Researcher: The target is the P2X purinoreceptor 7 intracellular domain-containing protein from Rhipicephalus sanguineus.

Target sequence: MRWCTCDHCVPSSNAEENVCCREIDEVVAKGNDDCITTHVDFPSVCLNPAVLEAAYYAFDELGVPIEGEIHKKYRFVAYRLFTKWIWRRLGRHNRVVLPACTVERIRREFPSASYVGFRHPPLED

Starting minibinder: QSIEERFIETLRELLSDMSPPDASYLRSLLEAFVEFFKNSSDISEEVIRILFEIFAELIQKFRRKAQ

Folding the sequences together gives this model.
Amino acid sequence: MRWCTCDHCVPSSNAEENVCCREIDEVVAKGNDDCITTHVDFPSVCLNPAVLEAAYYAFDELGVPIEGEIHKKYRFVAYRLFTKWIWRRLGRHNRVVLPACTVERIRREFPSASYVGFRHPPLED
Amino acid sequence: QSIEERFIETLRELLSDMSPPDASYLRSLLEAFVEFFKNSSDISEEVIRILFEIFAELIQKFRRKAQ
């Protein structure tokens, strides 16, 4: 993929989502010369269930609830915490596009409930 | 005193001025953060700042609802 120089992106059929973390100035400003998902703080910001659960309750009370299974809630919060980590000004009207690598890494950590069910992997995948 | 402890103290002080039902709920959530800090050996200043900002925003929302 020509648009990805971090080696961690997974392409989407929606071209607007095909954004490498290395092309986002605010991401590069974190001082990591590699994929943002390898940054020492990335796991604590995006992948820690205790952090995600606590933040979820705060977001729910702020009027931004998400219904669904636990992994969907964790993914939702992780995306918002990543945004807060990179773009300090929550509440700005500017649309931001999460890097493809970030979305993929979070989805791998918190897959769909149908993927992590009590049976063998879903037949439809 | 660690940065973590200073943020926790600041948040507890902000809660002390709130009405009991809201303060009790938010205190329970803050104690979950405290438990997280105790069980984590690798908490960066960035994570602490993010959580502090989220908590401050939540406290402010509850204060506005009390008006």
């Amino acid at each position: 993929m020509r648009w990805c120089t971090c080696d961690h992106c997974v392409p989407s059929s929606n071209a607007e989502e095909n954004v490498c973390c290395r092309e986002i100035d605010e991401v590069v400003a974190k001082g990591n010369d590699d994929c943002i998902t390898t940054h020492v703080d990335f796991p604590s910001v995006c992948l820690n269930p205790a952090v995600l659960e606590a933040a979820y309750y705060a977001f729910d009370e702020l009027g931004v609830p998400i219904e669904g299974e636990i992994h969907k809630k964790y993914r939702f919060v992780a995306y918002r915490l990543f945004t807060k980590w990179i773009w300090r000004r929550l509440g700005r009207h500017n649309r931001v596009v999460l890097p493809a690598c970030t979305v993929e890494r979070i989805r791998r950590e918190f897959p769909s409930a149908s993927y992590v069910g009590f049976r063998h992997p879903p037949l439809e995948d | 005193q660690s940065i973590e402890e200073r943020f926790i103290e600041t948040l507890r002080e902000l809660l002390s001025d709130m009405s009991p039902p809201d303060a009790s709920y938010l205190r329970s959530l803050l104690e979950a953060f405290v438990e997280f800090f105790k069980n984590s050996s690798d908490i960066s200043e960035e994570v602490i700042r993010i959580l502090f900002e989220i908590f401050a925003e939540l406290i402010q929302k509850f204060r506005r609802k009390a008006q």

Modeller: Every structure and binding effect here is a computed prediction, not a measurement.

Researcher: The first mutant combines F33Y and I50F. Binder F33 rests on target A54, and I50 on target K84 and W85. True or false: predicted binding weakens.

Modeller: False; it tightens, and this becomes the parent sequence. The pose shifts, with Y33 covering target A50, V51 and A54, and F50 adding V45 and L81. Fuller hydrophobic coverage probably helps, though neither mutation can take sole credit.

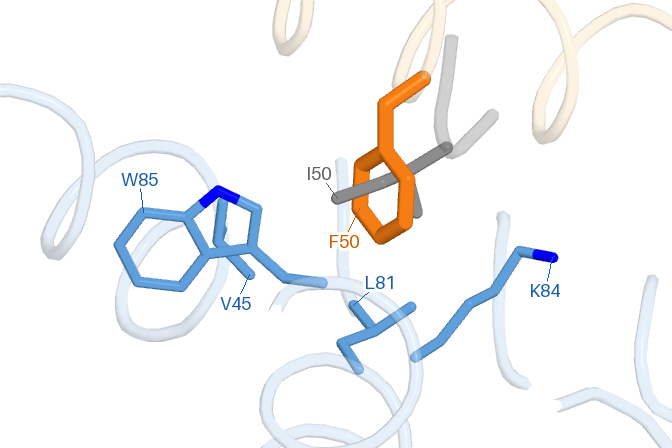
I50F beside target V45, L81, K84 and W85, with the old side chain gray, the new orange and the target blue. Each close-up shows one of several predicted models, with close polar atoms joined by dashes; the discussion ignores those that don't recur across predictions.

Researcher: Assess whether L29F with Y33W damages binding. Both binder residues currently touch target A50 and A54, and Y33 also meets V51.

Modeller: It doesn't; predicted binding is stable, so the parent stays. F29 lies against target E53, A54 and Y57, and W33 adds a hydrogen bond to A50's backbone. Larger rings seem to fit without any net benefit.

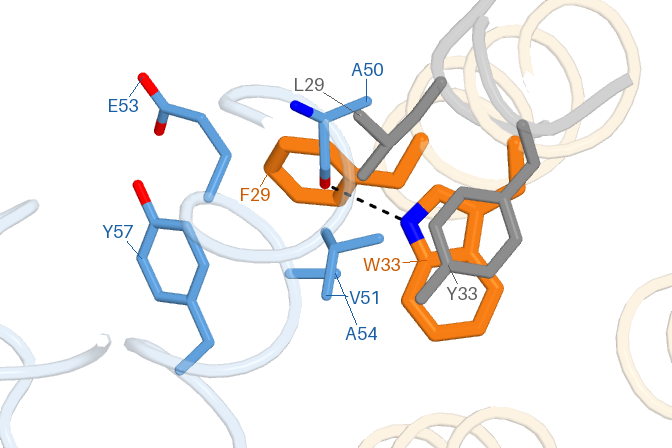
Y33W and L29F with target A50, V51, E53, A54 and Y57.

Researcher: Binder E57 leans on target A58. E57K: keep or toss?

Modeller: Keep; modelled binding improves, giving a new parent. K57 touches target A58 and F59, and binder I54 also reaches F59. Lysine's long stem can cover nonpolar surface, and its charge may suit a region near the target's acidic D60 and E61.

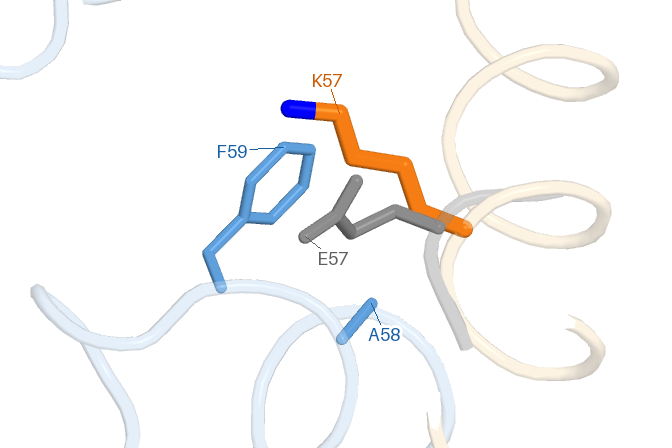
E57K with target A58 and F59.

Researcher: Say whether F36N hurts or helps. The binder's phenylalanine sits against target S44 and N48.

Modeller: It is predicted to help and is carried forward. N36 only grazes N48, so new contacts don't explain the gain. A smaller, polar side chain may simply suit these polar neighbours better.

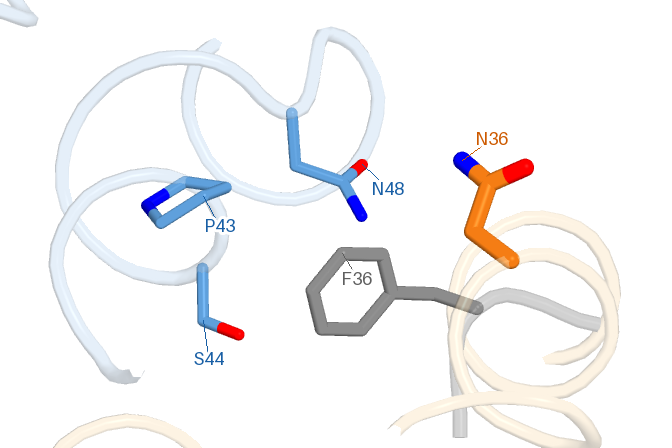
F36N with target P43, S44 and N48.

Researcher: What is the expected affinity change for K57F, replacing the lysine on target A58 and F59?

Modeller: A large decrease, so K57 stays. F57 touches only A58, and binder E46 loses its salt bridge to target R88. A rigid, uncharged ring seems a poor substitute for a flexible, positive chain.

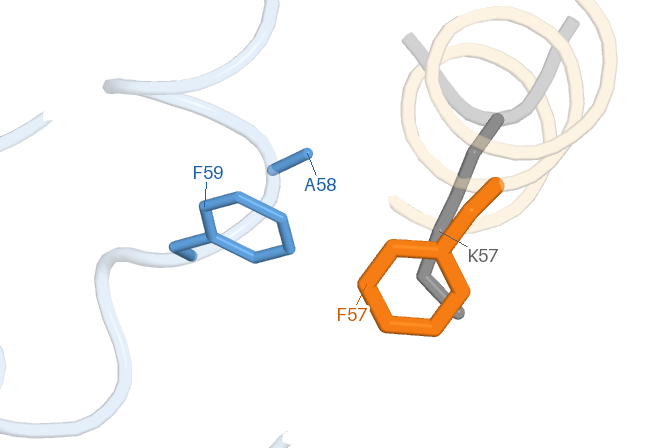
K57F with target A58 and F59.

Researcher: Do F55L and K57Y together make the binder stickier? F55 contacts target V51 and A54, while K57 contacts A58 and F59.

Modeller: No, far less sticky in the prediction, and the pair is dropped. No reliable bound arrangement emerges, so contacts can't show which mutation is responsible.

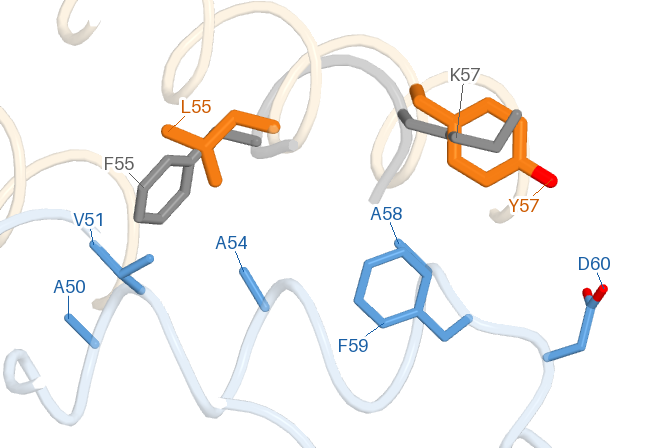
K57Y and F55L with target A50, V51, A54, A58, F59 and D60.

Researcher: True or false: F55Y, adding a hydroxyl to the ring on target V51 and A54, weakens binding.

Modeller: True; predicted binding is much weaker, and F55 stays. Y55 keeps A54 but loses V51. This nonpolar spot probably offers the hydroxyl nothing to replace the water it gives up.

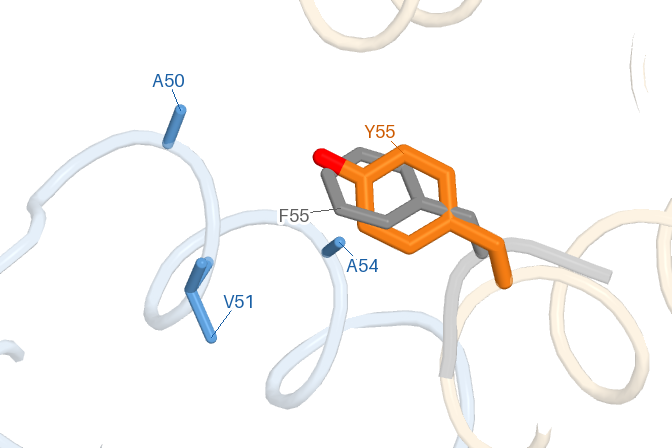
F55Y with target A50, V51 and A54.

Researcher: Assess whether E46D with K57W damages binding. Binder E46 forms salt bridges with target K30 and R88, and K57 lies on A58 and F59.

Modeller: It does; computed binding suffers badly, so neither is kept. The binder finds no dependable placement. A shorter acid might miss its partners, and a ring at 57 is already suspect, but the effects can't be separated.

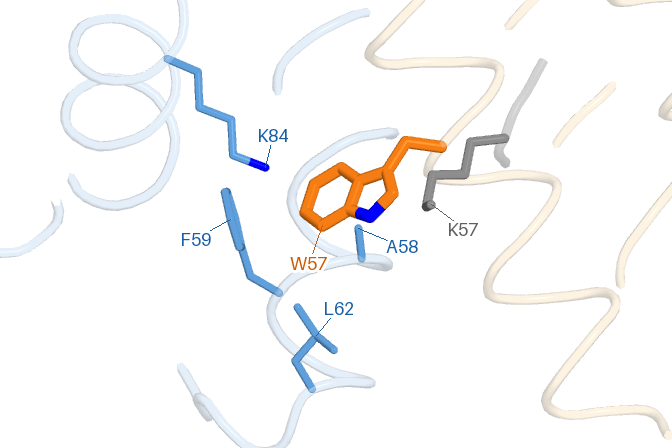
K57W with target A58, F59, L62 and K84.

Researcher: R12Q changes a residue in the binder's first helix with no steady target contact. Keep or toss?

Modeller: Either; predicted binding is unaffected, and the parent keeps R12. Q12 also stays clear of the target. The salt bridge from binder E46 to target R88 disappears here too, suggesting it is dispensable.

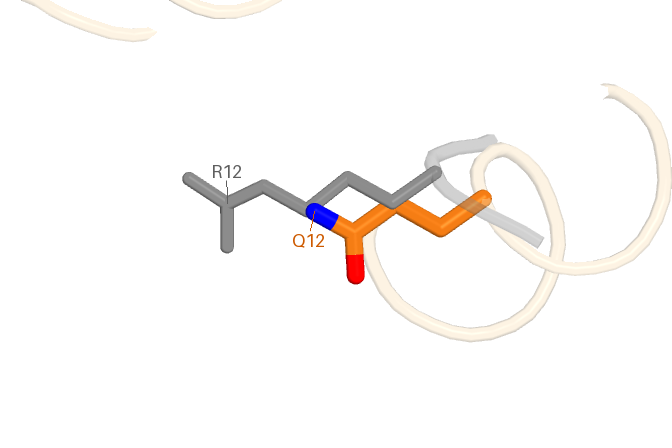
R12Q, with no target residue near enough to draw.

Researcher: Does F50Y with K57R hurt or help? Binder F50 nestles among target V45, L81, K84 and W85, and K57 meets A58 and F59.

Modeller: Neither, by prediction, so the parent is unchanged. Y50 hydrogen-bonds to the backbone of target L81, and R57 to that of A58. Keeping a ring at 50 and a long, positive chain at 57 probably preserves what matters.

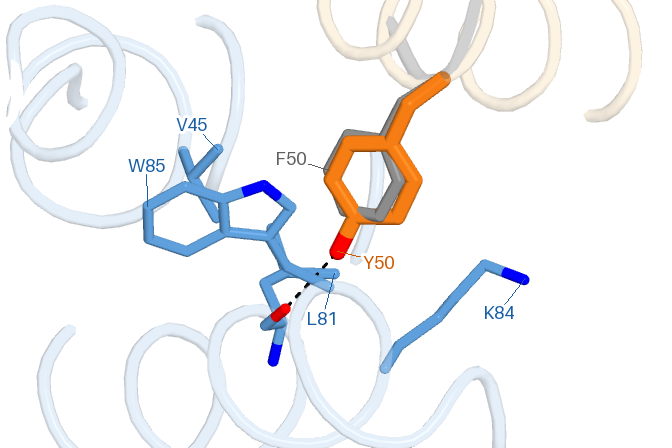
F50Y with target V45, L81, K84 and W85.

Researcher: Binder S44, in a loop, hydrogen-bonds to target D41 through both backbone and side chain. What affinity change is expected for S44P?

Modeller: A steep decrease, with no credible docked structure, so serine stays. Proline has neither a backbone NH nor a hydroxyl to offer D41, and may also distort the loop.

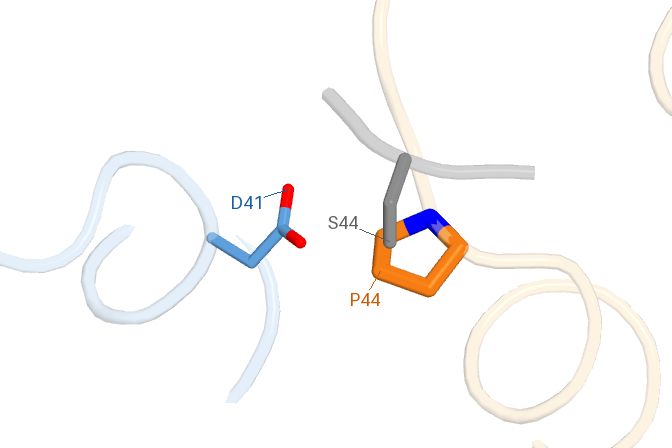
S44P with target D41.

Researcher: Does K57Y alone, at the contact with target A58 and F59, make the binder stickier?

Modeller: No, it is modelled as far less sticky and is discarded. Y57 touches only A58, and binder I54 also loses F59. This mutation could by itself account for the earlier result with F55L, and it strengthens the case against rings here.

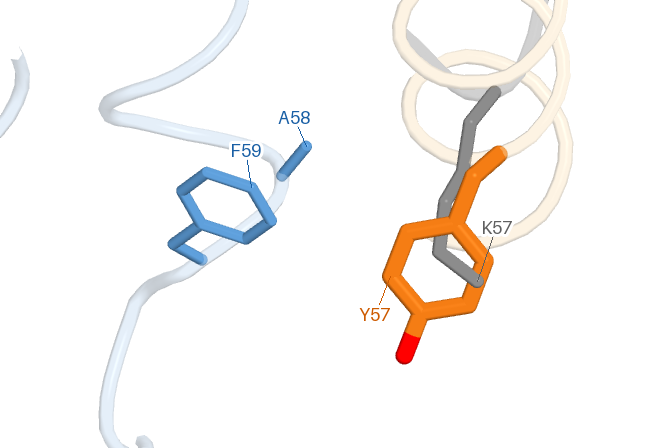
K57Y with target A58 and F59.

Researcher: Binder A32 just brushes target A50, and S40 has no lasting contact. True or false: A32G with S40N binds less tightly.

Modeller: False; it is predicted to bind more tightly and becomes the parent. N40 hydrogen-bonds to the backbone of target V40, G32 skims N48 and A50, and binder N36 settles against target S44. The longer polar reach at 40 or the room freed at 32 could contribute.

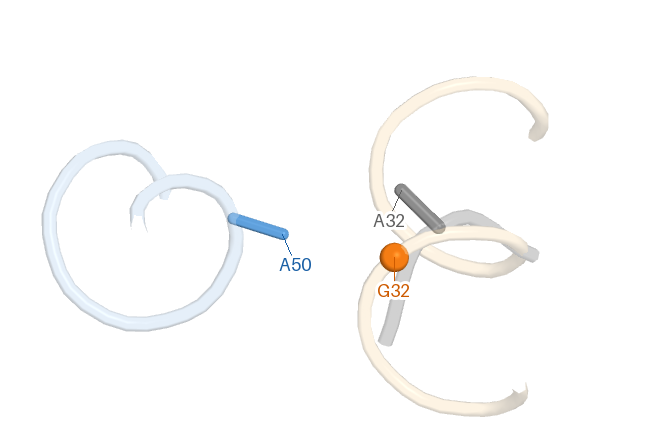
A32G with target A50.

Researcher: Assess whether N36E with I54L damages binding. Binder N36 now hydrogen-bonds to target S44 and N48, and I54 contacts A54, A55, F59 and L81.

Modeller: It does, severely in the prediction, and both are dropped. There is no trustworthy pose to inspect. Glutamate cannot donate hydrogen bonds as the amide does, and leucine branches differently from isoleucine, so either could be responsible.

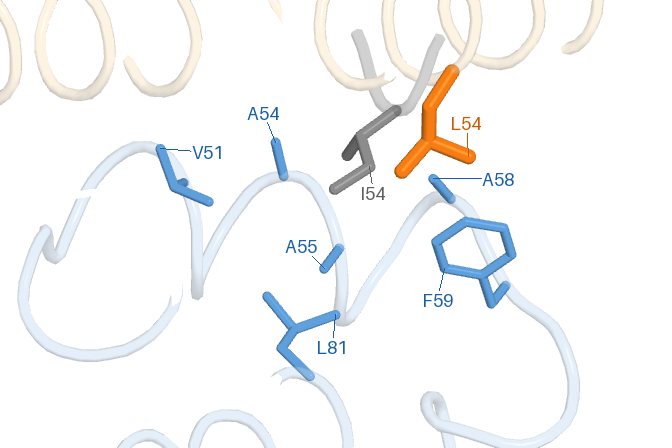
I54L, overlaid on the parent's pose, with target V51, A54, A55, A58, F59 and L81.

Researcher: V47A with A56L: keep or toss? Binder V47 touches target D41, V45 and W85, while A56 has no steady contact.

Modeller: Keep; predicted binding improves, making this the parent. A47 touches only D41, and L56 stays off the target. Binder N36 and N40 gain hydrogen bonds to target S44. Less bulk at 47 may let that region settle, or leucine may support the helix; neither is tested alone.

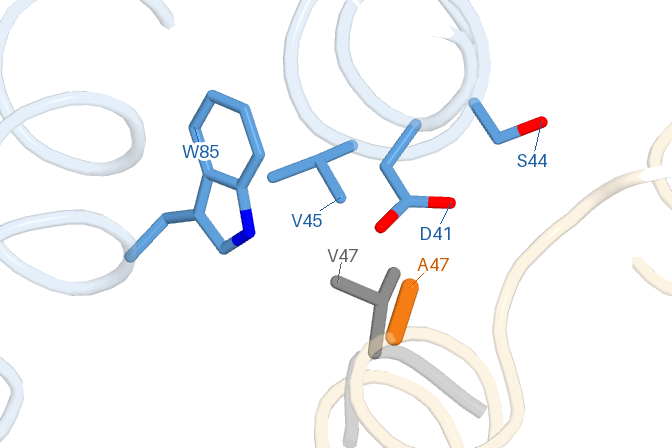
V47A with target D41, S44, V45 and W85.

Researcher: Say whether N36D hurts or helps. The asparagine hydrogen-bonds to the backbone and side chain of target S44, and rests on N48.

Modeller: It hurts predicted binding greatly, so N36 stays. D36 keeps only the N48 contact. Aspartate is nearly the same shape, which points to the negative charge or the missing hydrogen-bond donor.

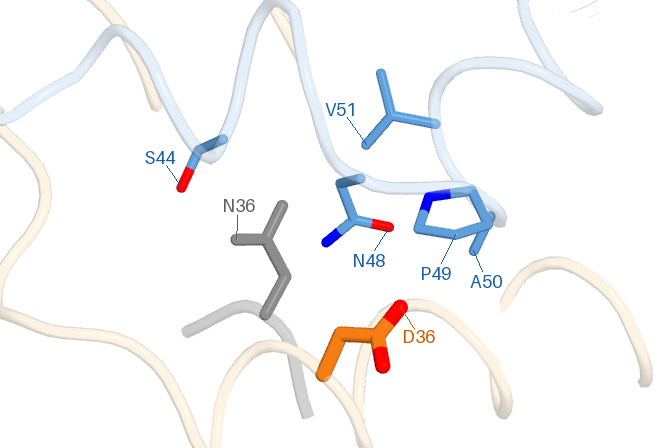
N36D with target S44, N48, P49, A50 and V51.

Researcher: What affinity change is expected for L29I with I43M? Binder L29 meets target A50 and E53, and I43 meets target S44.

Modeller: None to speak of, and the parent stands. I29 retains A50 and M43 retains S44. Both positions seem to tolerate a similar hydrophobic residue.

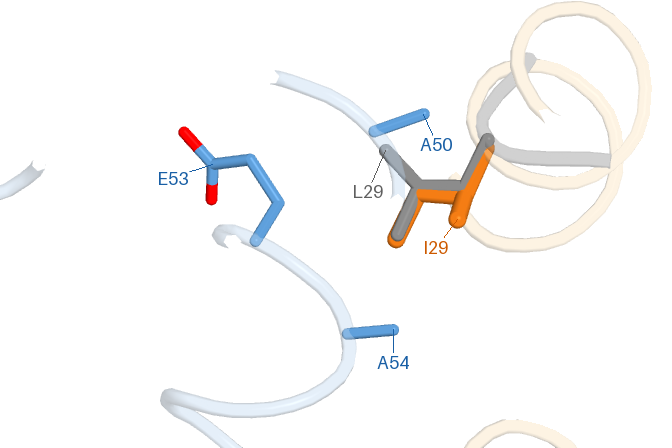
L29I with target A50, E53 and A54.

Researcher: Does N36Q, lengthening the amide against target S44 and N48, make the binder stickier?

Modeller: No, about equally sticky as modelled, so N36 remains. Q36 loses the bond to the backbone of target S44 but keeps the one to its side chain. A neutral amide appears to matter more than exact length.

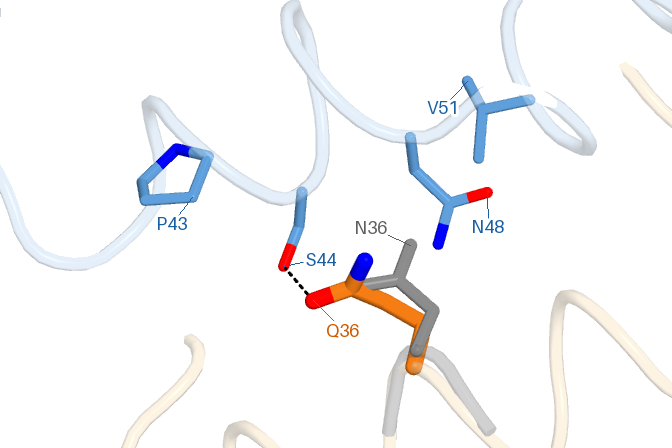
N36Q with target P43, S44, N48 and V51.

Researcher: Binder L29 lies on target A50 and E53, and E46 pairs with K30 while sitting near the like-charged D41. True or false: L29Q with E46D weakens binding.

Modeller: True; predicted binding falls sharply, and neither is kept. Q29 hardly reaches A50, and D46 loses K30 and only grazes R88. Lost hydrophobic contact, a shortened acid or both could explain it.

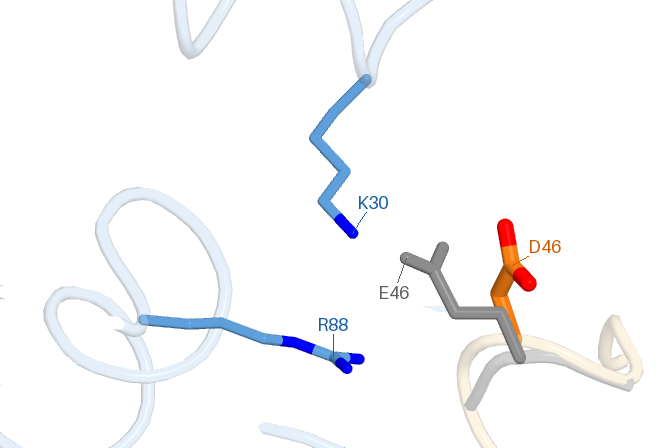
E46D with target K30 and R88.

Researcher: Which design is best overall?

Modeller: The one carrying A32G, F33Y, F36N, S40N, V47A, I50F, A56L and E57K. It has a confidently modelled interface and is predicted to bind far better than the start.

Its sequence: QSIEERFIETLRELLSDMSPPDASYLRSLLEGYVENFKNNSDISEEAIRFLFEIFLKLIQKFRRKAQ

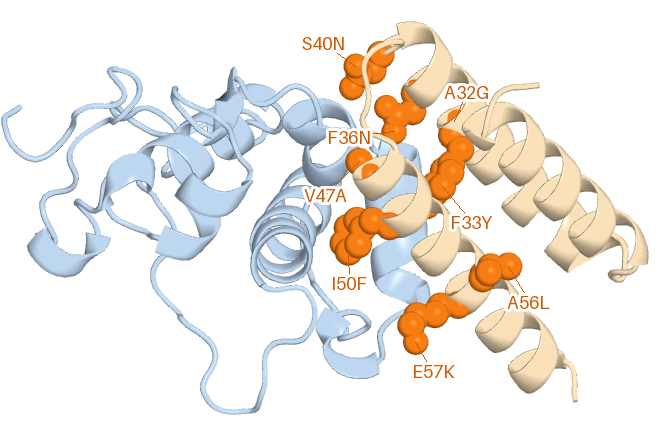
The final complex, target pale blue and binder pale orange, with side chains that differ from the start as orange spheres.

Researcher: What does this target want from a binder?

Modeller: The predictions favor a hydrophobic centre with neutral hydrogen-bonding groups beside it. Binder F50 covers target V45, L81, K84 and W85, I54 sits against A54, A55 and F59, and L51, Y33 and L29 cover the stretch from V45 to E53. Position 55 favors phenylalanine over tyrosine.

On the polar side, they favor an amide at binder 36 facing target S44, and serine at binder 44 for target D41. Position 57 wants a long, positive side chain over target A58 and F59. N40, A47 and the E46 salt bridge to target K30 belong to the best design, though their separate contributions are unresolved.

The changes to avoid are aromatic rings at 57, aspartate at 36 and proline at 44. E46D, N36E, I54L, L29Q and F55L also warrant caution, but each appears only alongside another mutation.